Fitting a minibinder to a charged site on a heme-binding protein

The site posed a problem of mixed chemistry: lysine, arginine and acidic side chains lay beside glycine and proline loops, which offered exposed backbone and small nonpolar surfaces. The target was a heme-binding protein from a Deltaproteobacteria bacterium, and the binder had 65 residues. All structures and binding outcomes here were computed, and none was measured.

Target sequence: MSSKSSATHVNPLGGTMQSQLSLGLEEAQRAIAAVFEQAAKDGRAVAVAVVDNHGELIACARMNGAHARVLRHAIRKAHTAAIMGRDTTQFKKDMEAAGRILDDYGDPTLTTLQGGLVVRVDKQIVGAIASGGSPRMRDVEMAKIGLDAMGL

Starting binder: DYDFEDMDLVAEVEDEKTGDKVNIYYDAKTGAVLIMIFLKKEERAIQIYISKDKDGKITIKRLNQ

Backbone model:
């Protein structure tokens, strides 16, 4: 839409098309940079993934020395957090409390690996972030550092 | 190649005067231990990894030299 007009499109059959707020590339880049700065201080090579409000990849990066699997895990953790609408730590707890296994969801892209964090603006999910390559609780802290750097 | 993702935090101590922290992580599957010493003024961490090889020999390594 042109920035010169604010007119709402009207469907002649009724209804209003939807728009949704999502993370952008600049938020993702700031997050990755902040996590990598902290990882250098930790003396550890990590990976980061940032996904949009649909769980689709916006950006990811892997430091030299980090194994490729930790990037794959970061992508899956971030994706799951966005799709399931909750941090992967909480998703695992909810799944276990319900007596479910991952196969019950019928979606092979989901994971219960901890460290996927939902990103919200107000009450709306705008995306998710995850880091890989650190111990379990440190991965969560690293992802939170990236989230905070988004400036939301 | 070290796999840290299944290691859980089992101990955490903070020196309130310096802000330094010591975190101990444990891998229940392998018995491996990771000690992270966060040096606040220096803005860096020391990492010590303790594990057993297949013969039960304990190995101690500093990871980030």
């Amino acid at each position: 839409m042109s920035s010169k007009s604010s007119a709402t499109h009207v469907n002649p059959l009724g209804g209003t098309m939807q728009s949704q707020l999502s993370l952008g590339l600049e938020e993702a880049q700031r997050a990755i940079a902040a996590v990598f700065e902290q990882a250098a201080k930790d003396g550890r090579a990590v990976a980061v993934a940032v996904v949009d409000n649909h769980g689709e990849l916006i950006a990811c990066a892997r430091m030299n020395g980090a194994h490729a699997r930790v990037l794959r895990h970061a992508i899956r953790k971030a994706h799951t957090a966005a799709i399931m609408g909750r941090d992967t730590t909480q998703f695992k707890k909810d799944m276990e409390a319900a007596g479910r296994i991952l196969d019950d969801y019928g979606d092979p892209t989901l994971t219960t690996l901890q460290g996927g964090l939902v990103v919200r603006v107000d009450k709306q999910i705008v995306g998710a972030i995850a880091s890989g390559g650190s111990p379990r609780m440190r991965d969560v802290e690293m992802a939170k550092i990236g989230l905070d750097a988004m400036g939301l | 190649d070290y796999d840290f993702e299944d290691m859980d935090l089992v101990a955490e101590v903070e020196d309130e005067k310096t802000g330094d922290k010591v975190n101990i992580y444990y891998d229940a599957k392998t018995g491996a231990v990771l000690i992270m010493i966060f040096l606040k003024k220096e803005e860096r961490a020391i990492q010590i990894y303790i594990s057993k090889d297949k013969d039960g020999k304990i190995t101690i390594k500093r990871l980030n030299q």

Each design added replacements to the incumbent, the best binder so far.

The first design combined Glu5Lys, Glu43Asp and Asn64His. Glu5 had hydrogen-bonded to target His73, Glu43 had paired with target Lys41, and Asn64 had touched target Gly43. The replacements made predicted binding far worse. No reliable complex emerged, leaving the charge reversal at position 5 only a suspect.

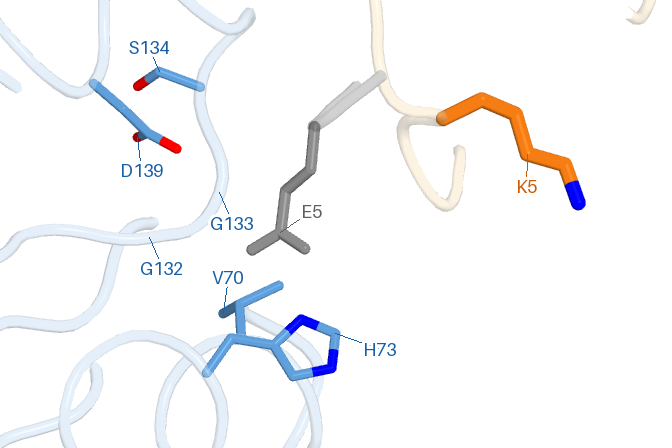
Glu5Lys, overlaid on the earlier pose near target His73 and Asp139, with the old side chain gray, the new orange and target residues blue. In every panel, a dashed line is a polar contact in that particular model; the discussion ignores those that don't recur across predictions.

Next came Asp8Glu, Gln47Phe and Asn64Glu. Asp8 had formed a salt bridge with target Arg136, and Gln47 had hydrogen-bonded to target Asp42, Gly43 and Arg44. Versus the incumbent, this design was predicted to bind about equally well and was not kept. The pose shifted: Glu8 lost its partner, while Phe47 met target Arg44 and Pro135 and binder Lys21 paired with target Glu141, perhaps compensating.

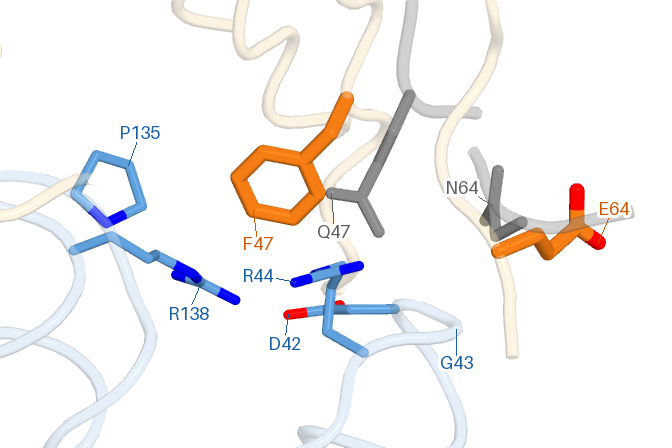
Gln47Phe and Asn64Glu near target Gly43, Arg44 and Pro135.

Glu12Lys, Arg44Lys and Gln47Asn changed the same polar Gln47, along with binder Glu12, which had no steady partner, and binder Arg44, which grazed target Lys41. Predicted association was favored, making this the incumbent. The shorter Asn47 kept hydrogen bonds to target Asp42 and Arg44, and binder Met36 gained contact with that arginine. Closer packing may have helped, though no replacement was isolated.

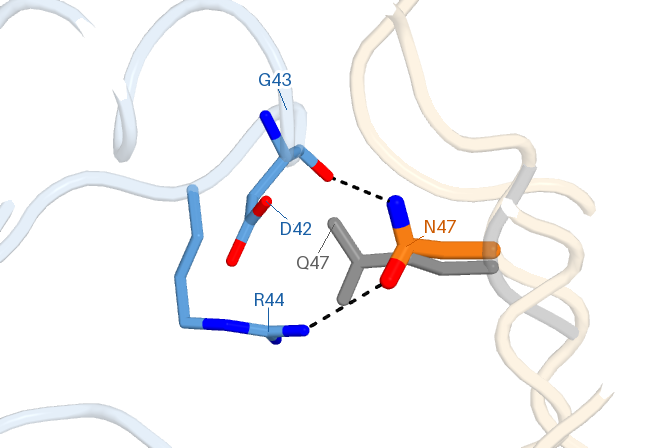
Gln47Asn beside target Asp42, Gly43 and Arg44.

Tyr2His, Glu5Gln and Phe38Leu altered residues lying against target Arg69, His73 and Arg138, respectively. Modelled binding deteriorated sharply. Gln5 still hydrogen-bonded to the histidine but no longer packed against it, Leu38 only brushed the arginine, and binder Met36 and Asn47 lost target Arg44. The missing carboxylate and the missing ring were both plausible causes.

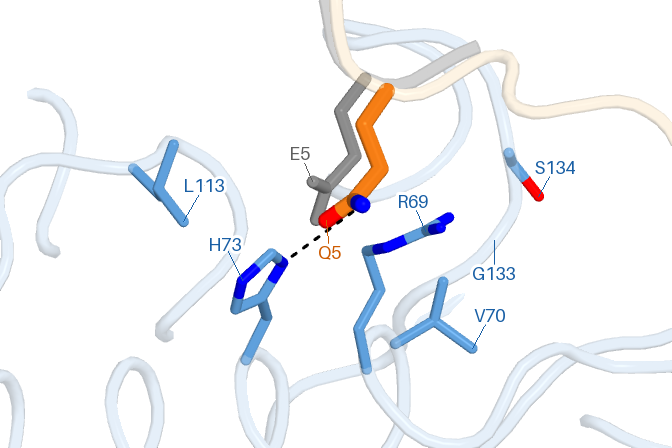
Glu5Gln near target Arg69, Val70 and His73.

The next design carried Phe4Leu, Asp6Glu and Phe38Met. Phe4 had covered target Arg44, Ser134 and Pro135, Asp6 had paired with target Arg136, and Phe38 had rested on target Arg138. Against the incumbent, the prediction came out worse. Glu6 kept the salt bridge, but Leu4 lost the serine and Met38 had no steady partner, suggesting that flat rings suited these surfaces better.

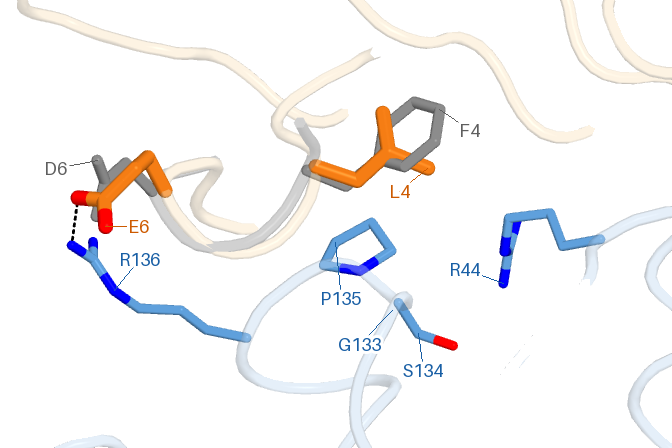
Phe4Leu and Asp6Glu near target Ser134, Pro135 and Arg136.

Tyr2Glu, Thr18Asn and Glu43Asp involved a tyrosine grazing target Arg69, a threonine without steady contact and the partner of target Lys41. They made no appreciable difference to predicted binding, and the incumbent stayed. Asp43 preserved the salt bridge, so either acid apparently served.

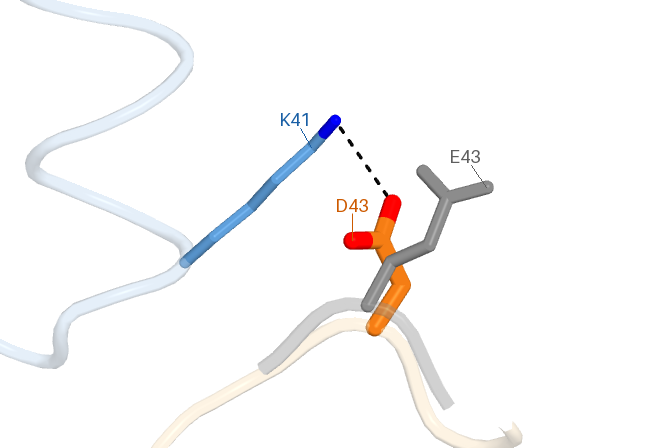
Glu43Asp beside target Lys41.

Glu5Phe, Asp8Glu and Leu34Gln changed the partners of target His73, Arg136 and Pro135, respectively. Versus the incumbent, this design was predicted to bind far worse. Its placement was uncertain. Since Glu8 had been tolerated once, suspicion fell more on losing the acid at 5 or the nonpolar side chain at 34.

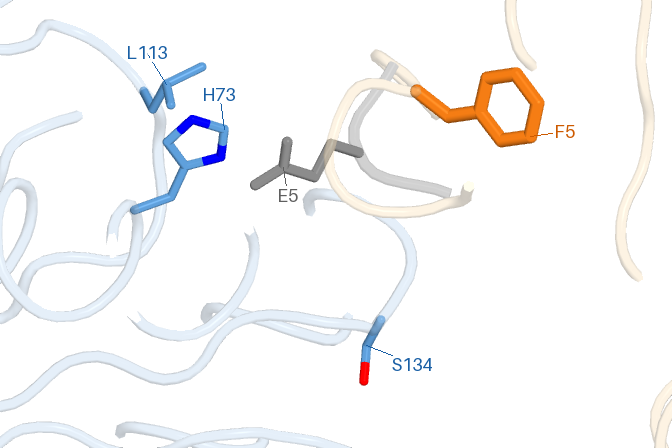
Glu5Phe near target His73, Leu113 and Ser134.

Then came Phe4Trp, Asp6Asn and Tyr25Asp. Both old rings had touched target Pro135, and Asp6 had paired with target Arg136. Computed association was favored, and this became the incumbent. Trp4 extended its coverage to target Gly133, Asp25 still touched the proline, and Asn6 gave up the salt bridge. Binder Glu5 also reached the Gly133 backbone, and binder Lys12 paired with target Glu141. The broader indole may have helped, but credit belonged to the set.

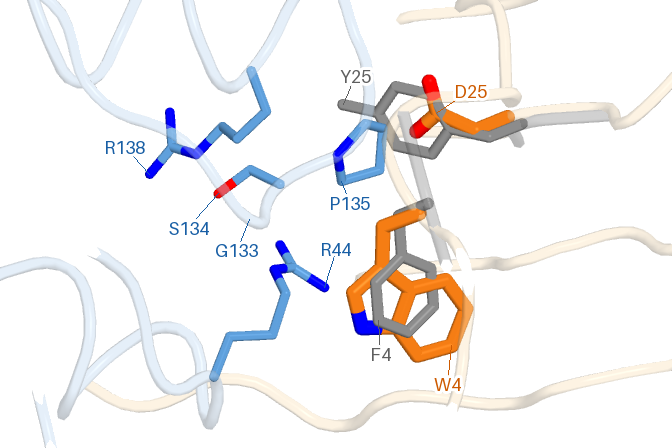
Phe4Trp and Tyr25Asp around target Gly133, Ser134 and Pro135.

Glu5Asp, Lys44Pro and Asn47Phe replaced residues that hydrogen-bonded to target His73 and Gly133, grazed target Lys41, and bonded to the target Asp42 backbone, respectively. Predicted binding deteriorated greatly, with no dependable pose. Aspartate may have been too short at 5, or proline may have distorted the binder's strand.

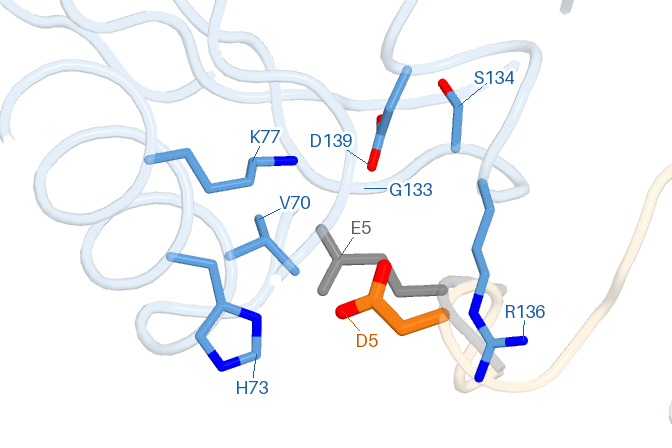
Glu5Asp, overlaid on the earlier pose near target His73, Gly133 and Arg136.

Met36Ile, Glu43Asp, Ala45Pro and Asn64Glu followed. The old residues had lined target Lys41, Asp42, Gly43 and Arg138, with Ala45 bonded backbone to backbone with the lysine. Relative to the incumbent, the computed result was far worse, and no convincing complex formed. Proline lacks an amide hydrogen and fits strands poorly, making Pro45 a likely contributor.

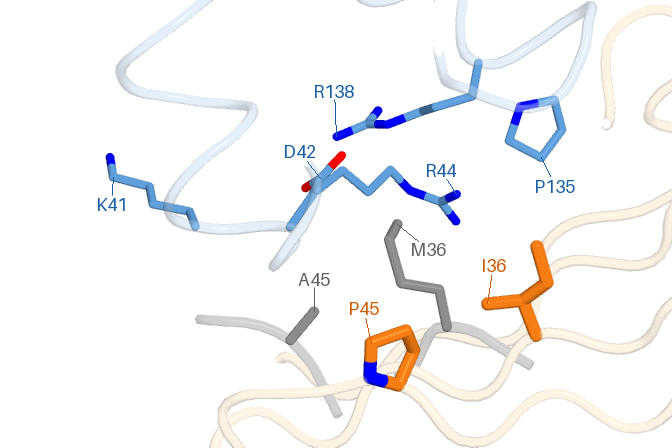
Met36Ile and Ala45Pro near target Lys41, Asp42 and Arg138.

In Asp3Trp, Leu9Pro and Leu34Met, the outgoing Leu9 had packed against target Met137, while Asp3 grazed target Arg69 and Leu34 grazed target Arg44 and Pro135. The replacements made modelled binding far worse. No pose could be trusted, but proline might again have disrupted a strand while removing a nonpolar contact.

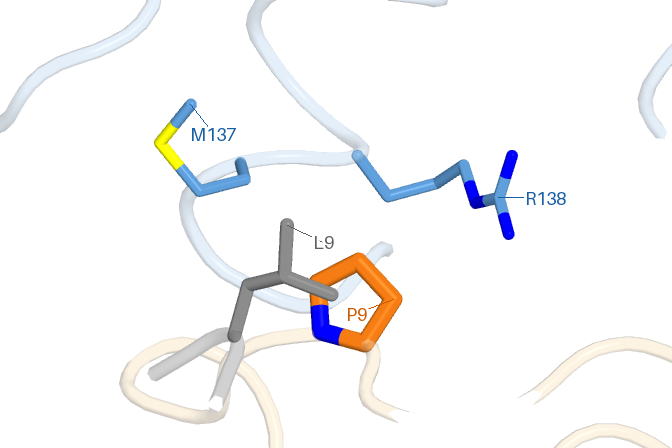
Leu9Pro near target Met137 and Arg138.

Asp1Asn, Asp8Glu, Asp25Leu and Leu34Glu changed the acids paired with target Arg69 and Arg136 and the residues by target Pro135. Versus the incumbent, this design was expected to bind far worse. It found no credible placement; neutralizing position 1 or putting charge at nonpolar position 34 could have contributed.

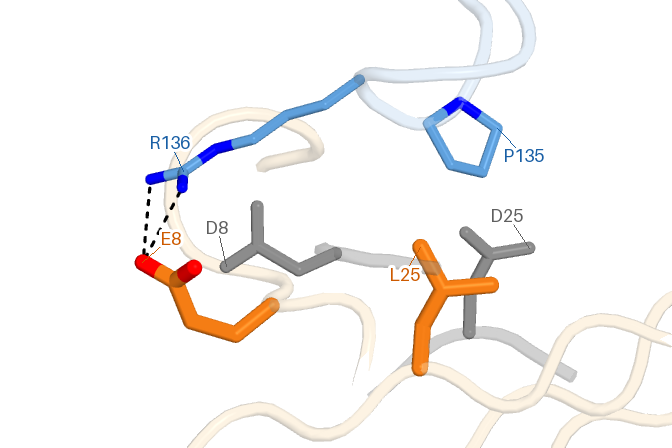
Asp8Glu and Asp25Leu near target Pro135 and Arg136.

Asp3Arg, Glu5Pro and Glu43Tyr replaced acids by target Arg69, His73 and Lys41, respectively. Predicted association was strongly disfavored, and the geometry remained unresolved. Stripping negative charge from a binder facing so many basic residues offered a plausible explanation.

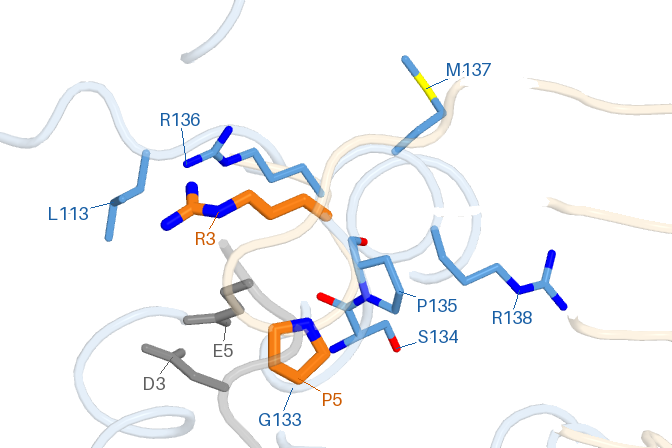
Glu5Pro and Asp3Arg, overlaid on the earlier pose near target Gly133 through Arg138.

Another design joined Tyr2Glu, Trp4Tyr, Asp25Tyr and Asn64Ser. Tyr2 had grazed target Arg69, Trp4 and Asp25 had shared target Pro135, and Asn64 had bonded to target Gly43. Modelled binding deteriorated. Tyr4 kept only target Arg44, Ser64 scarcely reached the glycine, and binder Lys12 lost its salt bridge. Uncovering the proline loop may have outweighed a new backbone bond from Glu2 to target Arg69.

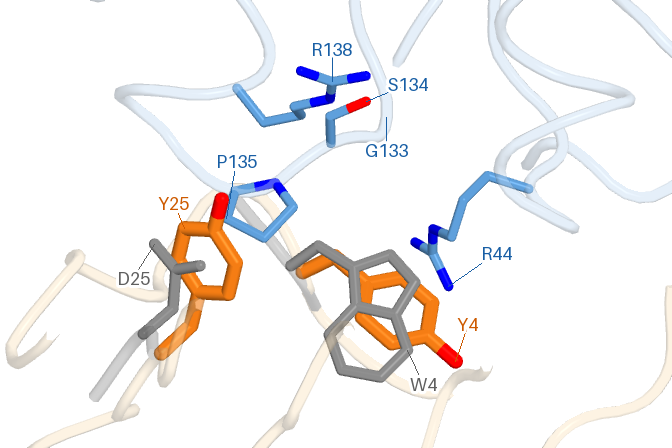
Trp4Tyr and Asp25Tyr near target Arg44 and Pro135.

Asn6Asp, Phe38Tyr and Lys44Trp changed a residue brushing target Arg136 and residues beside target Lys41. With the incumbent as reference, the prediction was worse. Asp6 restored its salt bridge, but binder Asp8 lost packing on that arginine and binder Glu5 lost target Gly133. An added ion pair apparently did not guarantee a better interface.

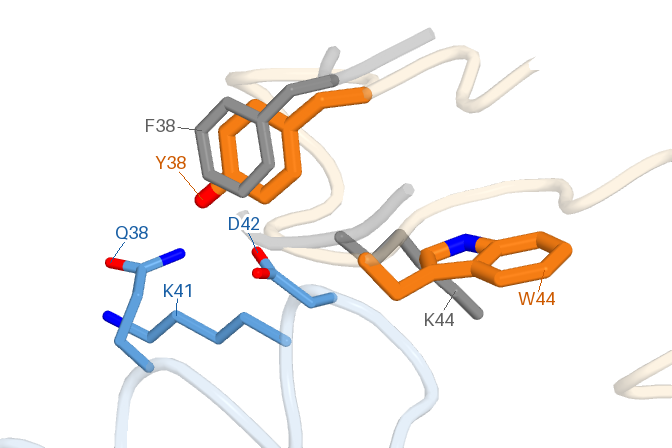
Phe38Tyr and Lys44Trp near target Lys41 and Asp42.

Glu43Lys, Lys44Asn and Asn47His altered the acid paired with target Lys41, its lightly touching neighbor, and the partner of the target Asp42 backbone. They made predicted binding far worse. His47 kept the backbone bond, but Lys43 hardly touched the target lysine, so turning attraction into repulsion probably contributed.

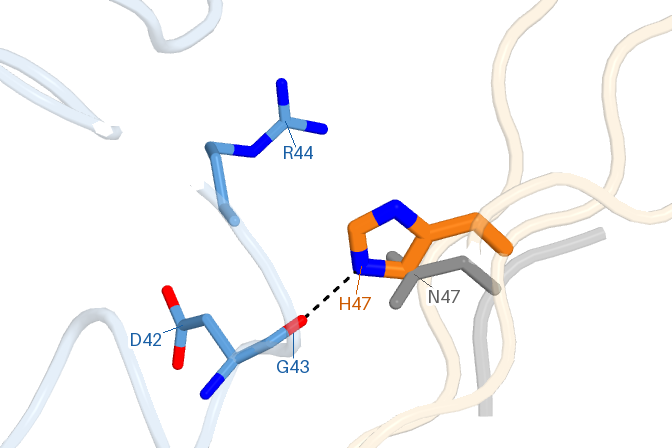
Asn47His beside target Asp42, Gly43 and Arg44.

Next were Met7Phe, Asn23Asp, Lys40Glu and Asp55Asn. Met7 had bonded backbone to backbone with target Arg136, Asn23 had grazed target Arg138 and Glu141, and the others lacked steady contacts. Versus the incumbent, this design was predicted to bind better and took its place. Phe7 kept the backbone bond and added packing on target Pro135, and binder Phe38 regained target Arg138. These gains may have outweighed Asp23 sitting near the like-charged Glu141, Trp4 losing target Arg44 and Glu5 losing target Gly133.

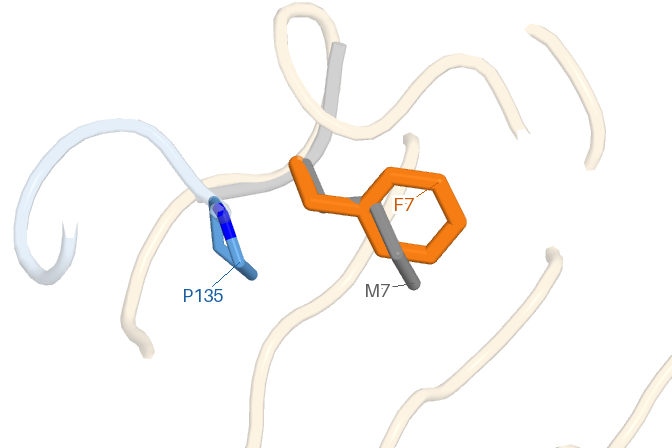
Met7Phe beside target Pro135.

Phe7His, Asp8Glu, Phe38Met and Ala45Met changed the partners of target Pro135, Arg136, Arg138 and Asp42, respectively. Computed association was heavily disfavored, without a reliable pose. Losing the phenyl rings or crowding the backbone pairing at 45 might have been responsible.

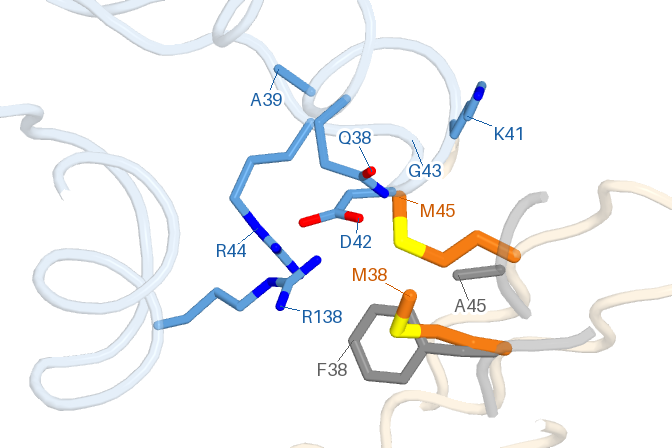
Ala45Met and Phe38Met, overlaid on the earlier pose near target Lys41, Asp42 and Arg138.

Asp1Glu, Asp3Trp and Glu43Lys replaced acids that paired with target Arg69, grazed it, and paired with target Lys41, respectively. Predicted binding deteriorated severely. No trustworthy complex was available to explain this, although lysine again replaced an acid facing a target lysine.

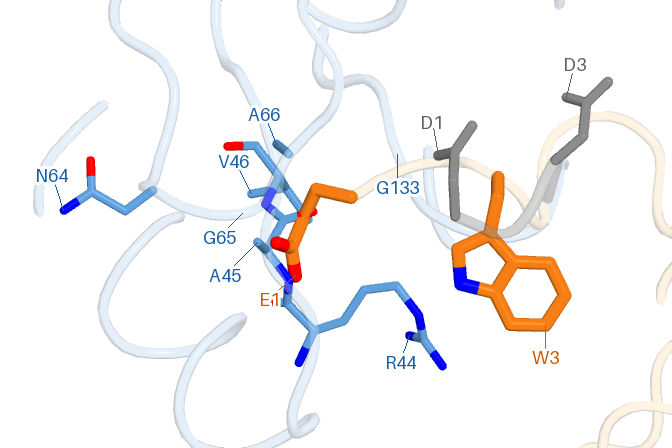
Asp1Glu and Asp3Trp, overlaid on the earlier pose near target Arg44, Asn64 and Gly133.

The best design overall carried Phe4Trp, Asp6Asn, Met7Phe, Glu12Lys, Asn23Asp, Tyr25Asp, Lys40Glu, Arg44Lys, Gln47Asn and Asp55Asn. It was predicted to bind far better than the start, with a confidently modelled interface.

Final binder: DYDWENFDLVAKVEDEKTGDKVDIDYDAKTGAVLIMIFLEKEEKAINIYISKDKNGKITIKRLNQ

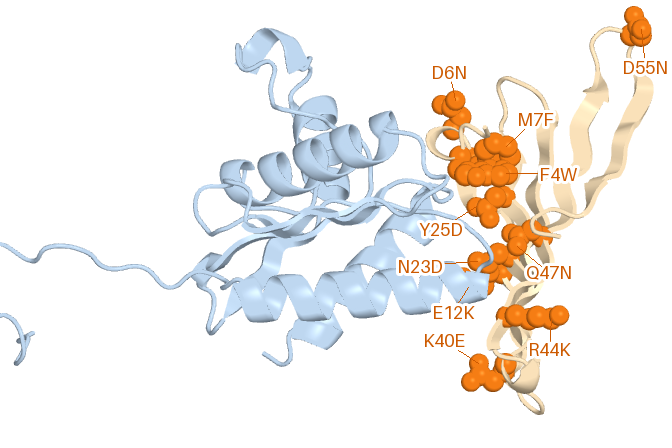
The final complex, with the target pale blue, the binder pale orange and side chains differing from the start as orange spheres.

Because replacements always came in groups, the lessons remained inferences. The predictions favored nonpolar cover for the target's loop around Pro135, from binder Trp4, Phe7 and Leu34, with Leu9 on target Met137 and Phe38 on target Arg138. They favored acids at binder positions 1, 8 and 43, facing target Arg69, Arg136 and Lys41, and lysine at 12, facing target Glu141. Glutamate at binder position 5, against target His73, stood out, since every design replacing it fared far worse.

The favored binder also paired its backbone with the target's at positions 7 and 45, and used a compact amide at 47 to reach target Asp42 and Arg44. The changes to avoid, by these predictions, were proline in the contacting strands, loss of the acid at 43, substitutes for Leu34 or Phe38, and shrinking the ring at position 4.